# Matching a Nanobody to a Mixed Surface on a RidA Family Protein

## The chemical problem

The target is a RidA family protein from Bacteroidota; the sequence shown may be one domain of it. Proteins of this family are best known for clearing reactive enamine and imine intermediates. The binder is a nanobody, a single antibody domain that reaches its target mainly through three loops, CDR1, CDR2 and CDR3. Both chains are numbered sequentially, without an antibody numbering scheme.

Target sequence: MKKIYPESMPTPKGYYSPAIVHNGTVYVSGQLAINEKGEPQIGSIEDEVRQCMKNIETILKASGSSLHHILKVNVFIADISNWPKFNQVFAEIMGEHKPARIVVPCNQLNYGCGIEIDCIAATAE

Starting binder sequence: QVQLVETGGGLVQAGGSLRLSCAASGRTLRIIVMAWFRQAPGTEREFVALIDETGIAFYADSVKGRFVISRDNDKNMAYLQMNSLKSEDTAIYYCGAVVLTSGGPGRRGRRYLYWGQGTQVTVSS

Predicted complex (target, then binder):
């Protein structure tokens, strides 16, 4: 079991690792729209999705993986009416790779963010 | 419909202080977070501070220790006390709010992000 802390991201303040790698599988903690300086980027849902997925990609690369190796994505969205905007941007980012996915409407996310995304991926090996 | 109005901007000497206010008006409001962002000419809008409905605050590193955000939930006001001002703090300061509308008893409301028109802060040497 290996804990992954990407050098280009701040150390988490909470009690979690950015990712765990075990037996060829990467488990990525939930990502909010927090930039590399650790600052919340509250903006359009499209901007939040891009930041969340940028953070996920950074963590996956540090874990020996990539967006194209994602197996499952969990999406938590504070206002389900934003589902079409989320889906459009997600599709642009993922291209031809369609992972297993769930989108769950939820209450308030931290920092007033509109979306939180985690994933499980295979290592590229 | 929610309106945000910033006040308190102006011209101040380096080392001086200003206090910005942001008033949120509209029908019955639940404001999840109130935030300050700023934008200098030729730059992207950057995070300054935010405060959630329980009073927990978060700051950009560039202002930590010099700026203090607070809010008055009864009046739907947010304040930014800016001390030890530097020329680098010169910008238009925008108040933002994440608002959850009422969906009725037992129903989810809608999440909206509102921005004010901004107030100019100019720090001269």

The site mixes several chemistries. Target residues Pro40, Ile42 and Tyr111 offer nonpolar and aromatic surface, Glu48 and Asp79 carry negative charge, and Asn107 and Gln108 are polar. A binder has to satisfy all of these at once. In the starting model, CDR1 and CDR2 lie over Gln108, Tyr111 and Pro40, while CDR3 brings two arginines to the acidic residues and a leucine to Ile42. Every structure and every verdict on binding below comes from a predictive model, not from an experiment.

## The CDR2 edge, near Pro40 and Tyr111

The first design puts tryptophan in place of Phe58, a CDR2 residue whose ring packs against the target's Tyr111. Here is what the edit does to this binder: it is predicted to lower affinity, so the parent sequence stays as it is. Trp58 still packs on Tyr111, but the neighboring Leu50 loses its contact with the target's Pro40. The larger ring system may fit less well beside Leu50.

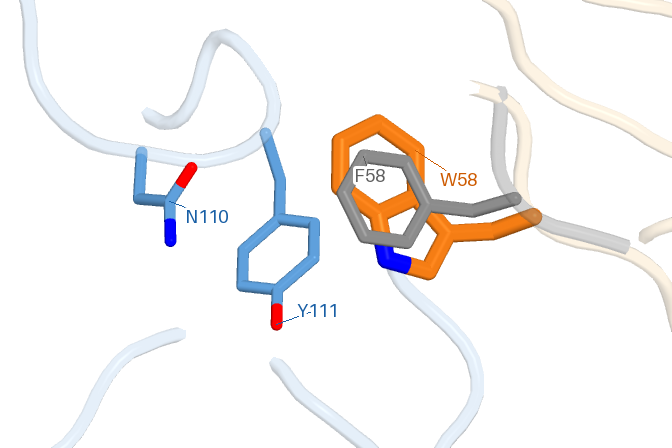
Tryptophan in place of Phe58, with the old side chain in gray, the new one in orange, and target residues Asn110 and Tyr111 in blue. Dashes in these pictures mark polar contacts in a single prediction; some don't hold up in repeat predictions, and the text doesn't count them.

The next design makes three edits: threonine in place of Arg30 in CDR1, threonine in place of Phe58, and glycine in place of Arg110 in CDR3. In the parent sequence Arg30 only grazes the target's Gln108, Phe58 packs on Tyr111, and Arg110 forms a salt bridge with Asp79 while also packing on and hydrogen bonding to Ser81. In terms of predicted binding, this combination is a step backward from the parent sequence, which is kept. Thr30 has no steady contact, Thr58 shifts to Pro40, and Gly110 makes only slight contact with Asp79. Losing a positive charge beside Asp79 is a plausible contributor, though the three effects cannot be separated.

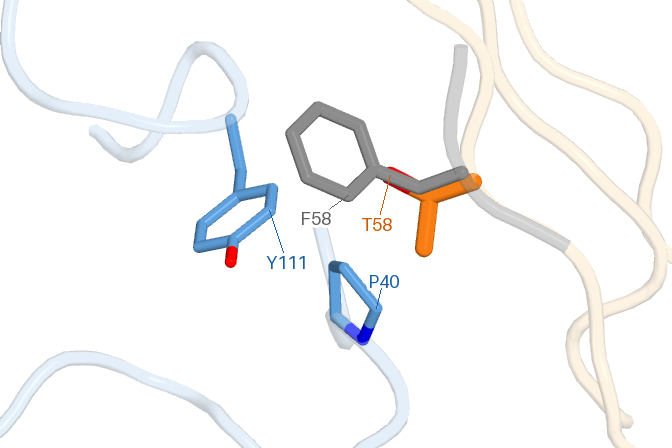
Threonine in place of Phe58, shown with target residues Pro40 and Tyr111.

A further design combines glycine in place of Leu50, asparagine in place of Arg111, and isoleucine in place of Leu113. Leu50, in CDR2, packs on the target's Pro40 and Tyr111. Arg111, in CDR3, forms a salt bridge with Glu48, packs on Asp79 and Gly114, hydrogen bonds through its side chain to the backbone of Gly112, and uses its own backbone to hydrogen bond to Asp79. Leu113 packs on Ile42 and Gly43. The set is evaluated for its effect on binding to the target, and the computed call is strongly unfavorable; the parent sequence is unchanged. The model does not settle on a reliable placement, so no new contacts can be read. The edits remove both a charge and a nonpolar side chain, which may explain the size of the loss, but not which edit matters most.

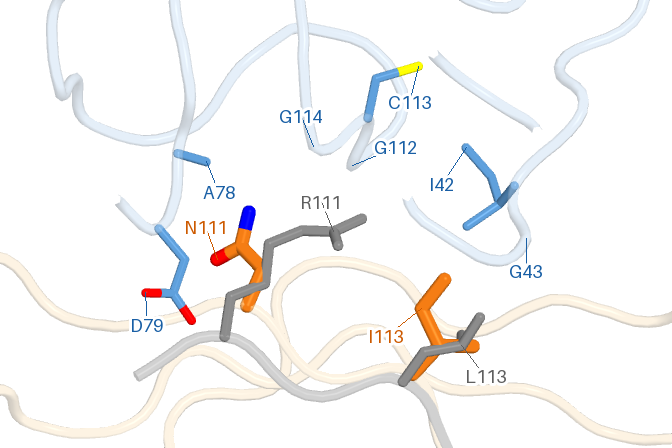
Asparagine in place of Arg111 and isoleucine in place of Leu113, laid onto the earlier design's pose, with target residues Ile42, Gly43, Ala78, Asp79, Gly112, Cys113 and Gly114.

## The CDR3 tip and a neighbor in CDR2

This design places serine in place of Leu29 in CDR1, and tyrosines in place of Arg108 and Gly109 in CDR3. Leu29 and Gly109 have no steady contact with the target, and Arg108 only brushes Ile80 and Cys106. The triple edit is predicted to improve binding, and it becomes the new parent sequence. Tyr108 packs on the target's Ile80 and Pro105, and Tyr109 packs on Asn107, while Ser29 remains out of contact. Elsewhere, Arg30 gains a hydrogen bond to Gln108, Leu100 packs on Gln108, and Arg110 packs on Asp79. Aromatic rings suit the nonpolar surface of Ile80 and Pro105 better than a charged side chain does, a likely reason for the gain, although the edits are not tested singly here.

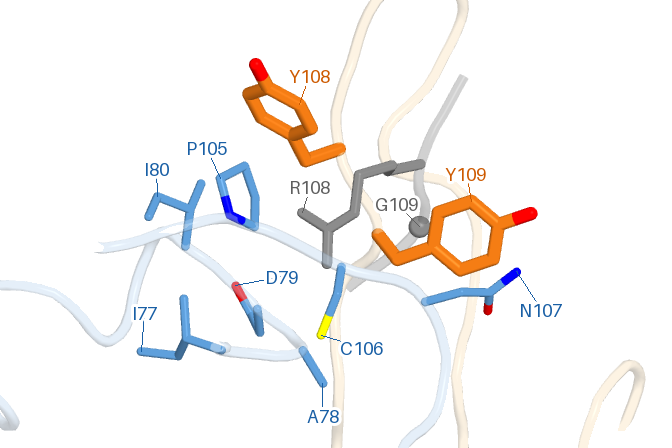
Tyrosines in place of Arg108 and Gly109, with target residues Ile77, Ala78, Asp79, Ile80, Pro105, Cys106 and Asn107.

Attention turns to CDR2, with glutamine in place of Asp52, a residue that makes no steady contact. Once the edit is made, the binder is expected to grip the target about as tightly as the parent sequence does, so the edit is not carried forward. Gln52 does hydrogen bond to the backbone of the target's Tyr111. That added polar contact seems to bring little net benefit.

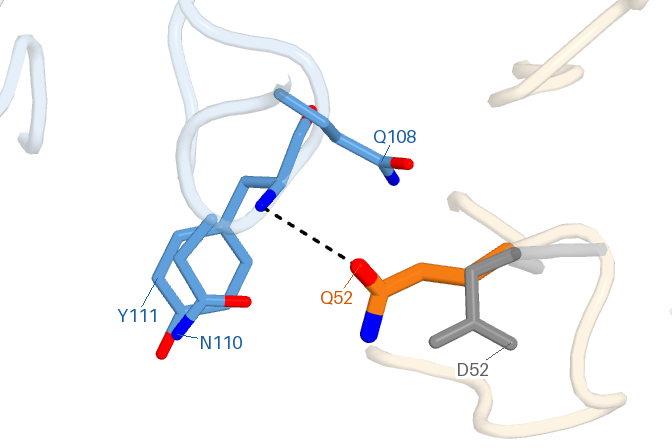
Glutamine in place of Asp52, with target residues Gln108, Asn110 and Tyr111.

## Around Ile42

Another design introduces arginine in place of Tyr108, glutamate in place of Arg111, and phenylalanine in place of Leu113. Tyr108 packs on the target's Ile80 and Pro105, Arg111 pairs with Glu48 and also contacts Asp79, Gly112 and Gly114, and Leu113 packs on Ile42 and Gly43. Here is what the three edits do to this binder: by prediction they lower affinity, and by a large margin. The parent sequence is retained. No dependable pose emerges, so the new contacts are unknown. Glutamate would set a negative charge where the target is already acidic, a likely source of repulsion, but the other two edits may share the blame.

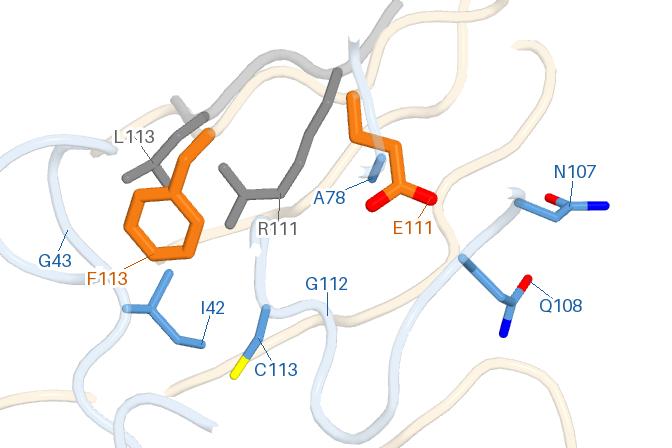
Glutamate in place of Arg111 and phenylalanine in place of Leu113, laid onto the earlier design's pose, with target residues Ile42, Gly43, Ala78, Asn107, Gln108, Gly112 and Cys113.

Next comes a single edit, valine in place of Leu113, the CDR3 residue that packs on Ile42 and Gly43. In terms of predicted binding, it is an improvement over the parent sequence, and it is carried forward. Val113 keeps Ile42 but gives up Gly43. Two other binder residues, Val98 and Trp115, now pack on Ile42 as well, while Val33 no longer packs on Gly112. The smaller side chain may leave room for its neighbors to share Ile42.

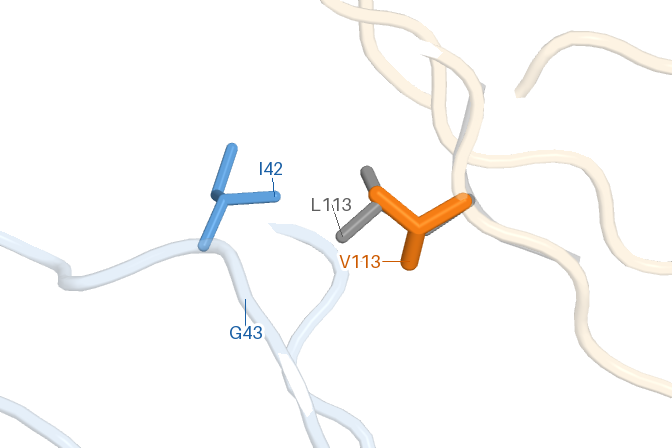
Valine in place of Leu113, with target residues Ile42 and Gly43.

The following design joins glutamine in place of Asp52, tyrosine in place of Phe58, and arginine in place of Gly104 in CDR3. In the current parent sequence Phe58 packs on both Pro40 and Tyr111 of the target; Asp52 and Gly104 have no steady contact. The set is evaluated for its effect on binding to the target, and the predicted call is neutral, so nothing is adopted. Tyr58 keeps Tyr111 but not Pro40, Gln52 makes only marginal contacts, and Arg104 makes none. Phe37 now packs on Gln41 and Leu50 on Ile42, which may offset the loss at Pro40.

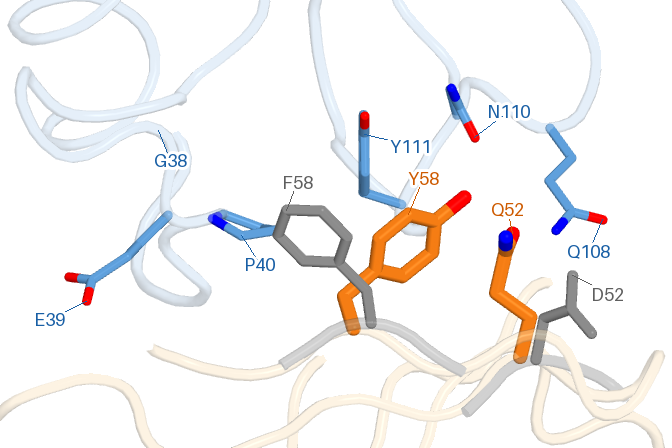
Tyrosine in place of Phe58 and glutamine in place of Asp52, with target residues Gly38, Glu39, Pro40, Gln108, Asn110 and Tyr111.

Histidine in place of Val98 is another single edit, at a CDR3 residue that packs on Ile42. It is predicted to weaken binding severely, and the parent sequence stands. His98 still packs on Ile42 and even hydrogen bonds to the backbone of the target's Gly112. Yet Leu50 loses Tyr111, Leu100 loses Gln108, and Tyr109 loses Asn107. A polar ring probably suits this nonpolar spot poorly and disturbs the residues around it.

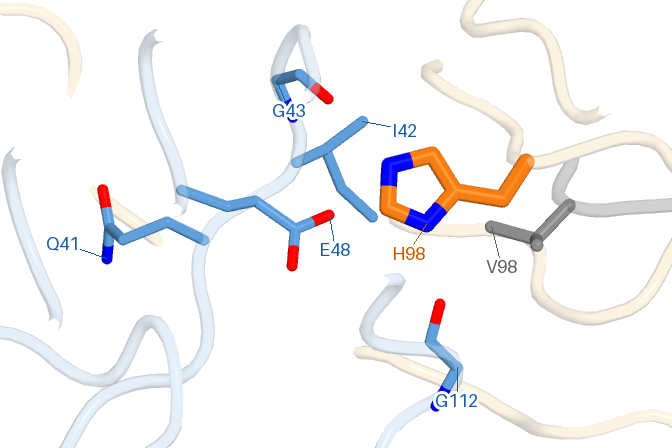
Histidine in place of Val98, with target residues Gln41, Ile42, Gly43, Glu48 and Gly112.

Tyrosine in place of Phe58 is now made alone, where the phenylalanine packs on Pro40 and Tyr111. Once it is made, the binder is expected to hold the target about as tightly as the parent sequence does, and the phenylalanine stays. Tyr58 packs on Tyr111 only, while Phe37 gains Gln41. The aromatic ring appears to matter more here than the added hydroxyl.

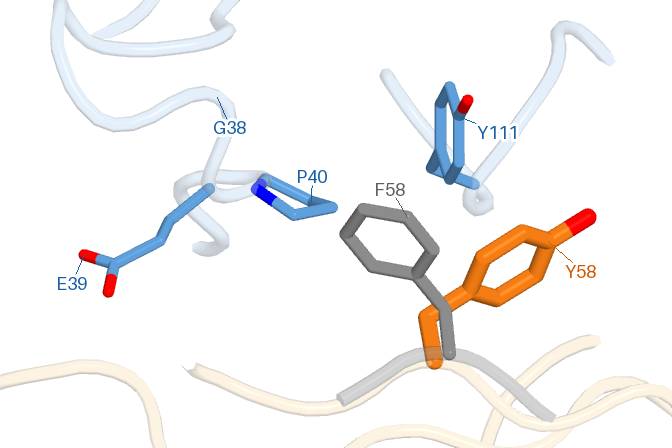
Tyrosine in place of Phe58, with target residues Gly38, Glu39, Pro40 and Tyr111.

## The acidic patch, Glu48 and Asp79

This design brings together valine in place of Leu100, proline in place of Tyr109, and tyrosine in place of Arg111, all in CDR3. Leu100 packs on the target's Gln108, Tyr109 packs on Asn107, and Arg111 holds its salt bridge with Glu48 along with contacts to Asp79, Gly112 and Gly114. Here is what the edits do to this binder: they are predicted to lower affinity sharply, and the parent sequence is kept. The pose is too uncertain to show new contacts. Loss of the positive charge facing Glu48 is one candidate cause among three edits.

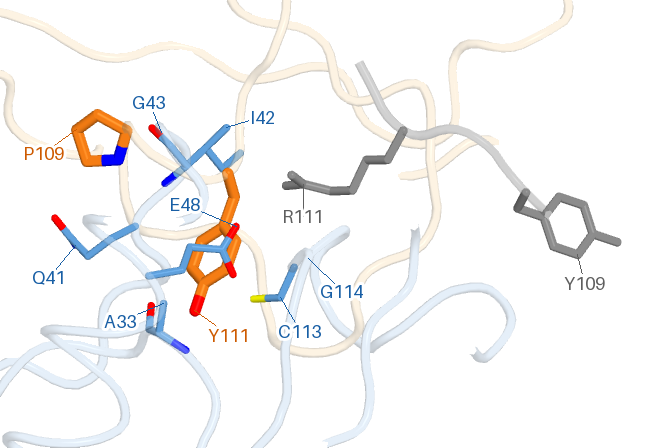
Tyrosine in place of Arg111 and proline in place of Tyr109, laid onto the earlier design's pose, with target residues Ala33, Gln41, Ile42, Gly43, Glu48, Cys113 and Gly114.

A related design uses lysine in place of Arg110, tyrosine in place of Arg111, and phenylalanine in place of Val113. Arg110 pairs with Asp79, Arg111 with Glu48, and Val113 packs on Ile42. In terms of predicted binding, this set is a step backward from the parent sequence, which remains in place. Lys110 keeps the salt bridge with Asp79 and adds a hydrogen bond to Ser81. The binder's Tyr111 touches many target residues and hydrogen bonds to Glu48, and Phe113 packs on Ile42 and Gly43, but Val98 and Trp115 lose Ile42. More contacts do not mean a better prediction here; an uncharged tyrosine cannot replace arginine's charge pairing with Glu48, which may be part of the cost.

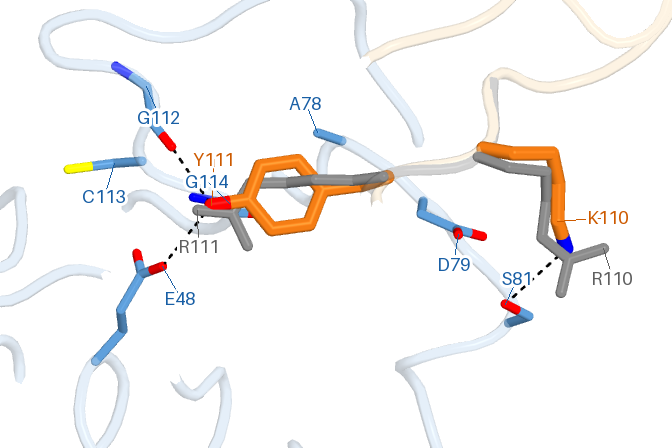
Tyrosine in place of Arg111 and lysine in place of Arg110, with target residues Glu48, Ala78, Asp79, Ser81, Gly112, Cys113 and Gly114.

## Val33 in CDR1

Val33 sits in CDR1 and lightly touches the target's Ile42, Tyr111 and Gly112. One design puts alanine in its place. The edit is evaluated for its effect on binding to the target, and the predicted call is unfavorable, so valine stays. Ala33 loses the touch on Ile42. Ile32 gains Gly112, Leu50 gains Ile42, and Glu53 hydrogen bonds to Gln108, yet these do not make up the difference. The smaller side chain probably leaves too little nonpolar surface.

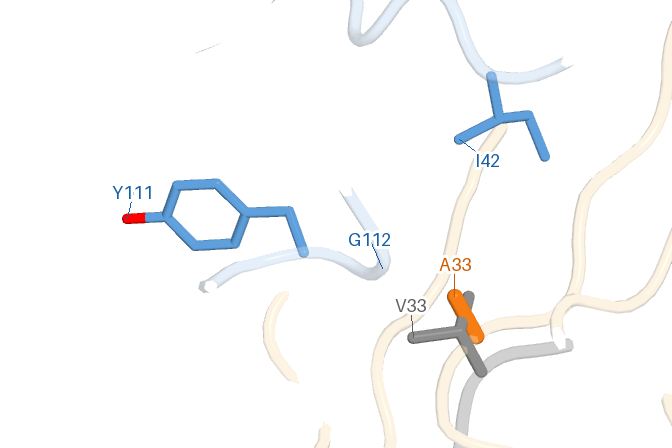
Alanine in place of Val33, with target residues Ile42, Tyr111 and Gly112.

The opposite change in size, phenylalanine in place of Val33, starts from the same light contacts. It is predicted to weaken binding, and the parent sequence is again unchanged. Phe33 packs more firmly on Tyr111 and Gly112, and Arg110 gains a hydrogen bond to Ser81, but Arg30 loses its hydrogen bond to Gln108. The ring may simply be too bulky for this position.

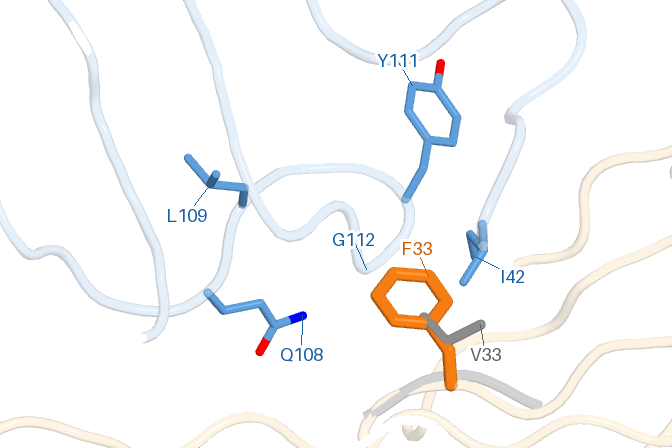
Phenylalanine in place of Val33, with target residues Ile42, Gln108, Leu109, Tyr111 and Gly112.

## The rim from Ile80 to Gln108

Phenylalanine in place of Tyr108 changes the CDR3 residue that packs on Ile80 and Pro105. Once it is made, the binder is expected to grip the target about as tightly as the parent sequence does, and tyrosine is retained. Phe108 packs on the same two residues, which suggests that the ring does the work and the hydroxyl adds little.

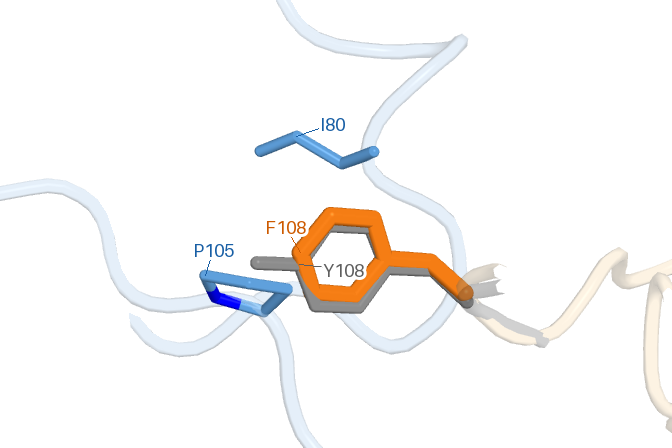
Phenylalanine in place of Tyr108, with target residues Ile80 and Pro105.

In CDR1, tyrosine in place of Arg30 tests a residue that hydrogen bonds to the target's Gln108. Here is what the edit does to this binder: it is predicted to keep affinity unchanged, and Arg30 stays. Tyr30 has no steady contact, so the lost hydrogen bond was probably worth little.

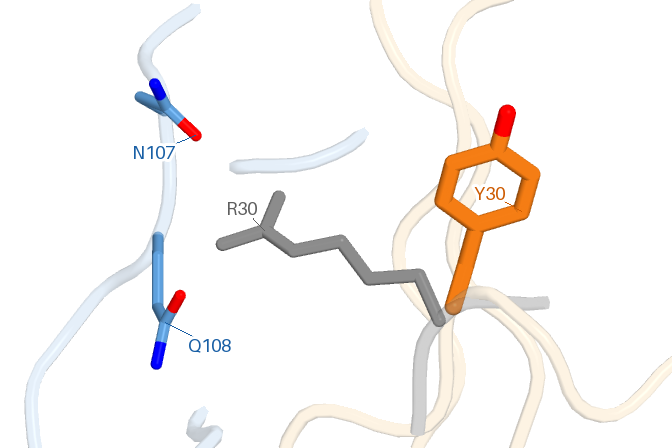
Tyrosine in place of Arg30, with target residues Asn107 and Gln108.

Glutamine in place of Leu100 alters a CDR3 residue that packs on Gln108. In terms of predicted binding, it is neither a gain nor a loss relative to the parent sequence, and it is not adopted. Gln100 still packs on Gln108 and adds a hydrogen bond to Asn107. A polar side chain seems acceptable among these polar neighbors, without a clear advantage.

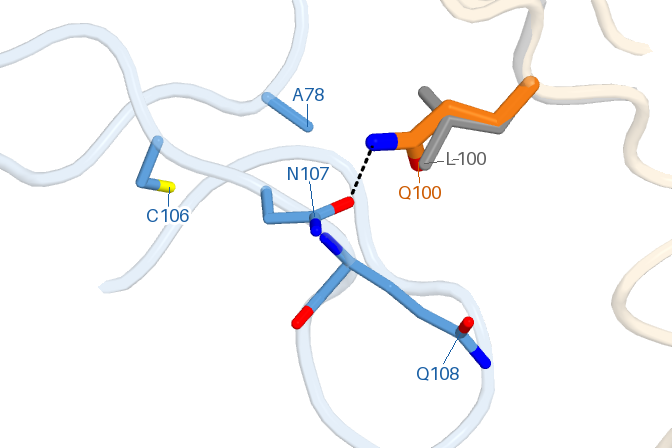
Glutamine in place of Leu100, with target residues Ala78, Cys106, Asn107 and Gln108.

The best design overall is therefore the parent sequence established by valine at position 113. It differs from the starting binder by Ser29, Tyr108, Tyr109 and Val113, and is predicted to bind better than that starting point.

Final binder sequence: QVQLVETGGGLVQAGGSLRLSCAASGRTSRIIVMAWFRQAPGTEREFVALIDETGIAFYADSVKGRFVISRDNDKNMAYLQMNSLKSEDTAIYYCGAVVLTSGGPGRYYRRYVYWGQGTQVTVSS

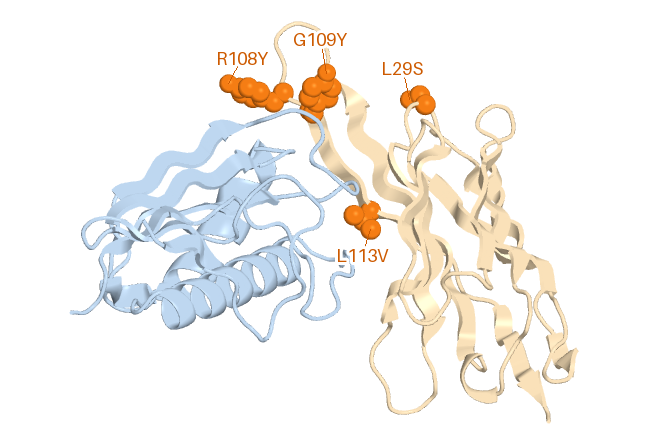
The whole final complex, with the target in pale blue, the binder in pale orange, and the side chains that differ from the start as orange spheres.

## What this target wants from a binder

The predictions favor compact nonpolar side chains around the target's Ile42. Valine is preferred to leucine at binder position 113 and to histidine at 98, and at 33 it is preferred to both the smaller alanine and the larger phenylalanine. Phenylalanine at 113 appears only in losing combinations, so its own effect is unproven.

Beside Pro40 and Tyr111, position 58 favors a single aromatic ring: phenylalanine and tyrosine are predicted to be equivalent, and tryptophan is worse. Leu50 is best kept, though its replacement by glycine is tested only alongside other edits. Against Ile80 and Pro105, position 108 accepts tyrosine or phenylalanine equally. Tyr109 arrives in a winning combination, so its separate contribution is unknown.

Facing Asp79 and Glu48, the predictions favor positive charge at binder positions 110 and 111. Every design that replaces Arg111 loses, which makes it a residue to preserve, but each also carries other edits. Glutamate there is especially hard to justify beside an acidic patch. Positions 30, 52 and 100 look more forgiving, since a single edit at each leaves the prediction about the same.

Above all, a new contact is not a gain in itself. Histidine at 98 and phenylalanine at 33 both add contacts and are still predicted to bind less well, so an edit is best judged by what it does to its neighbors too.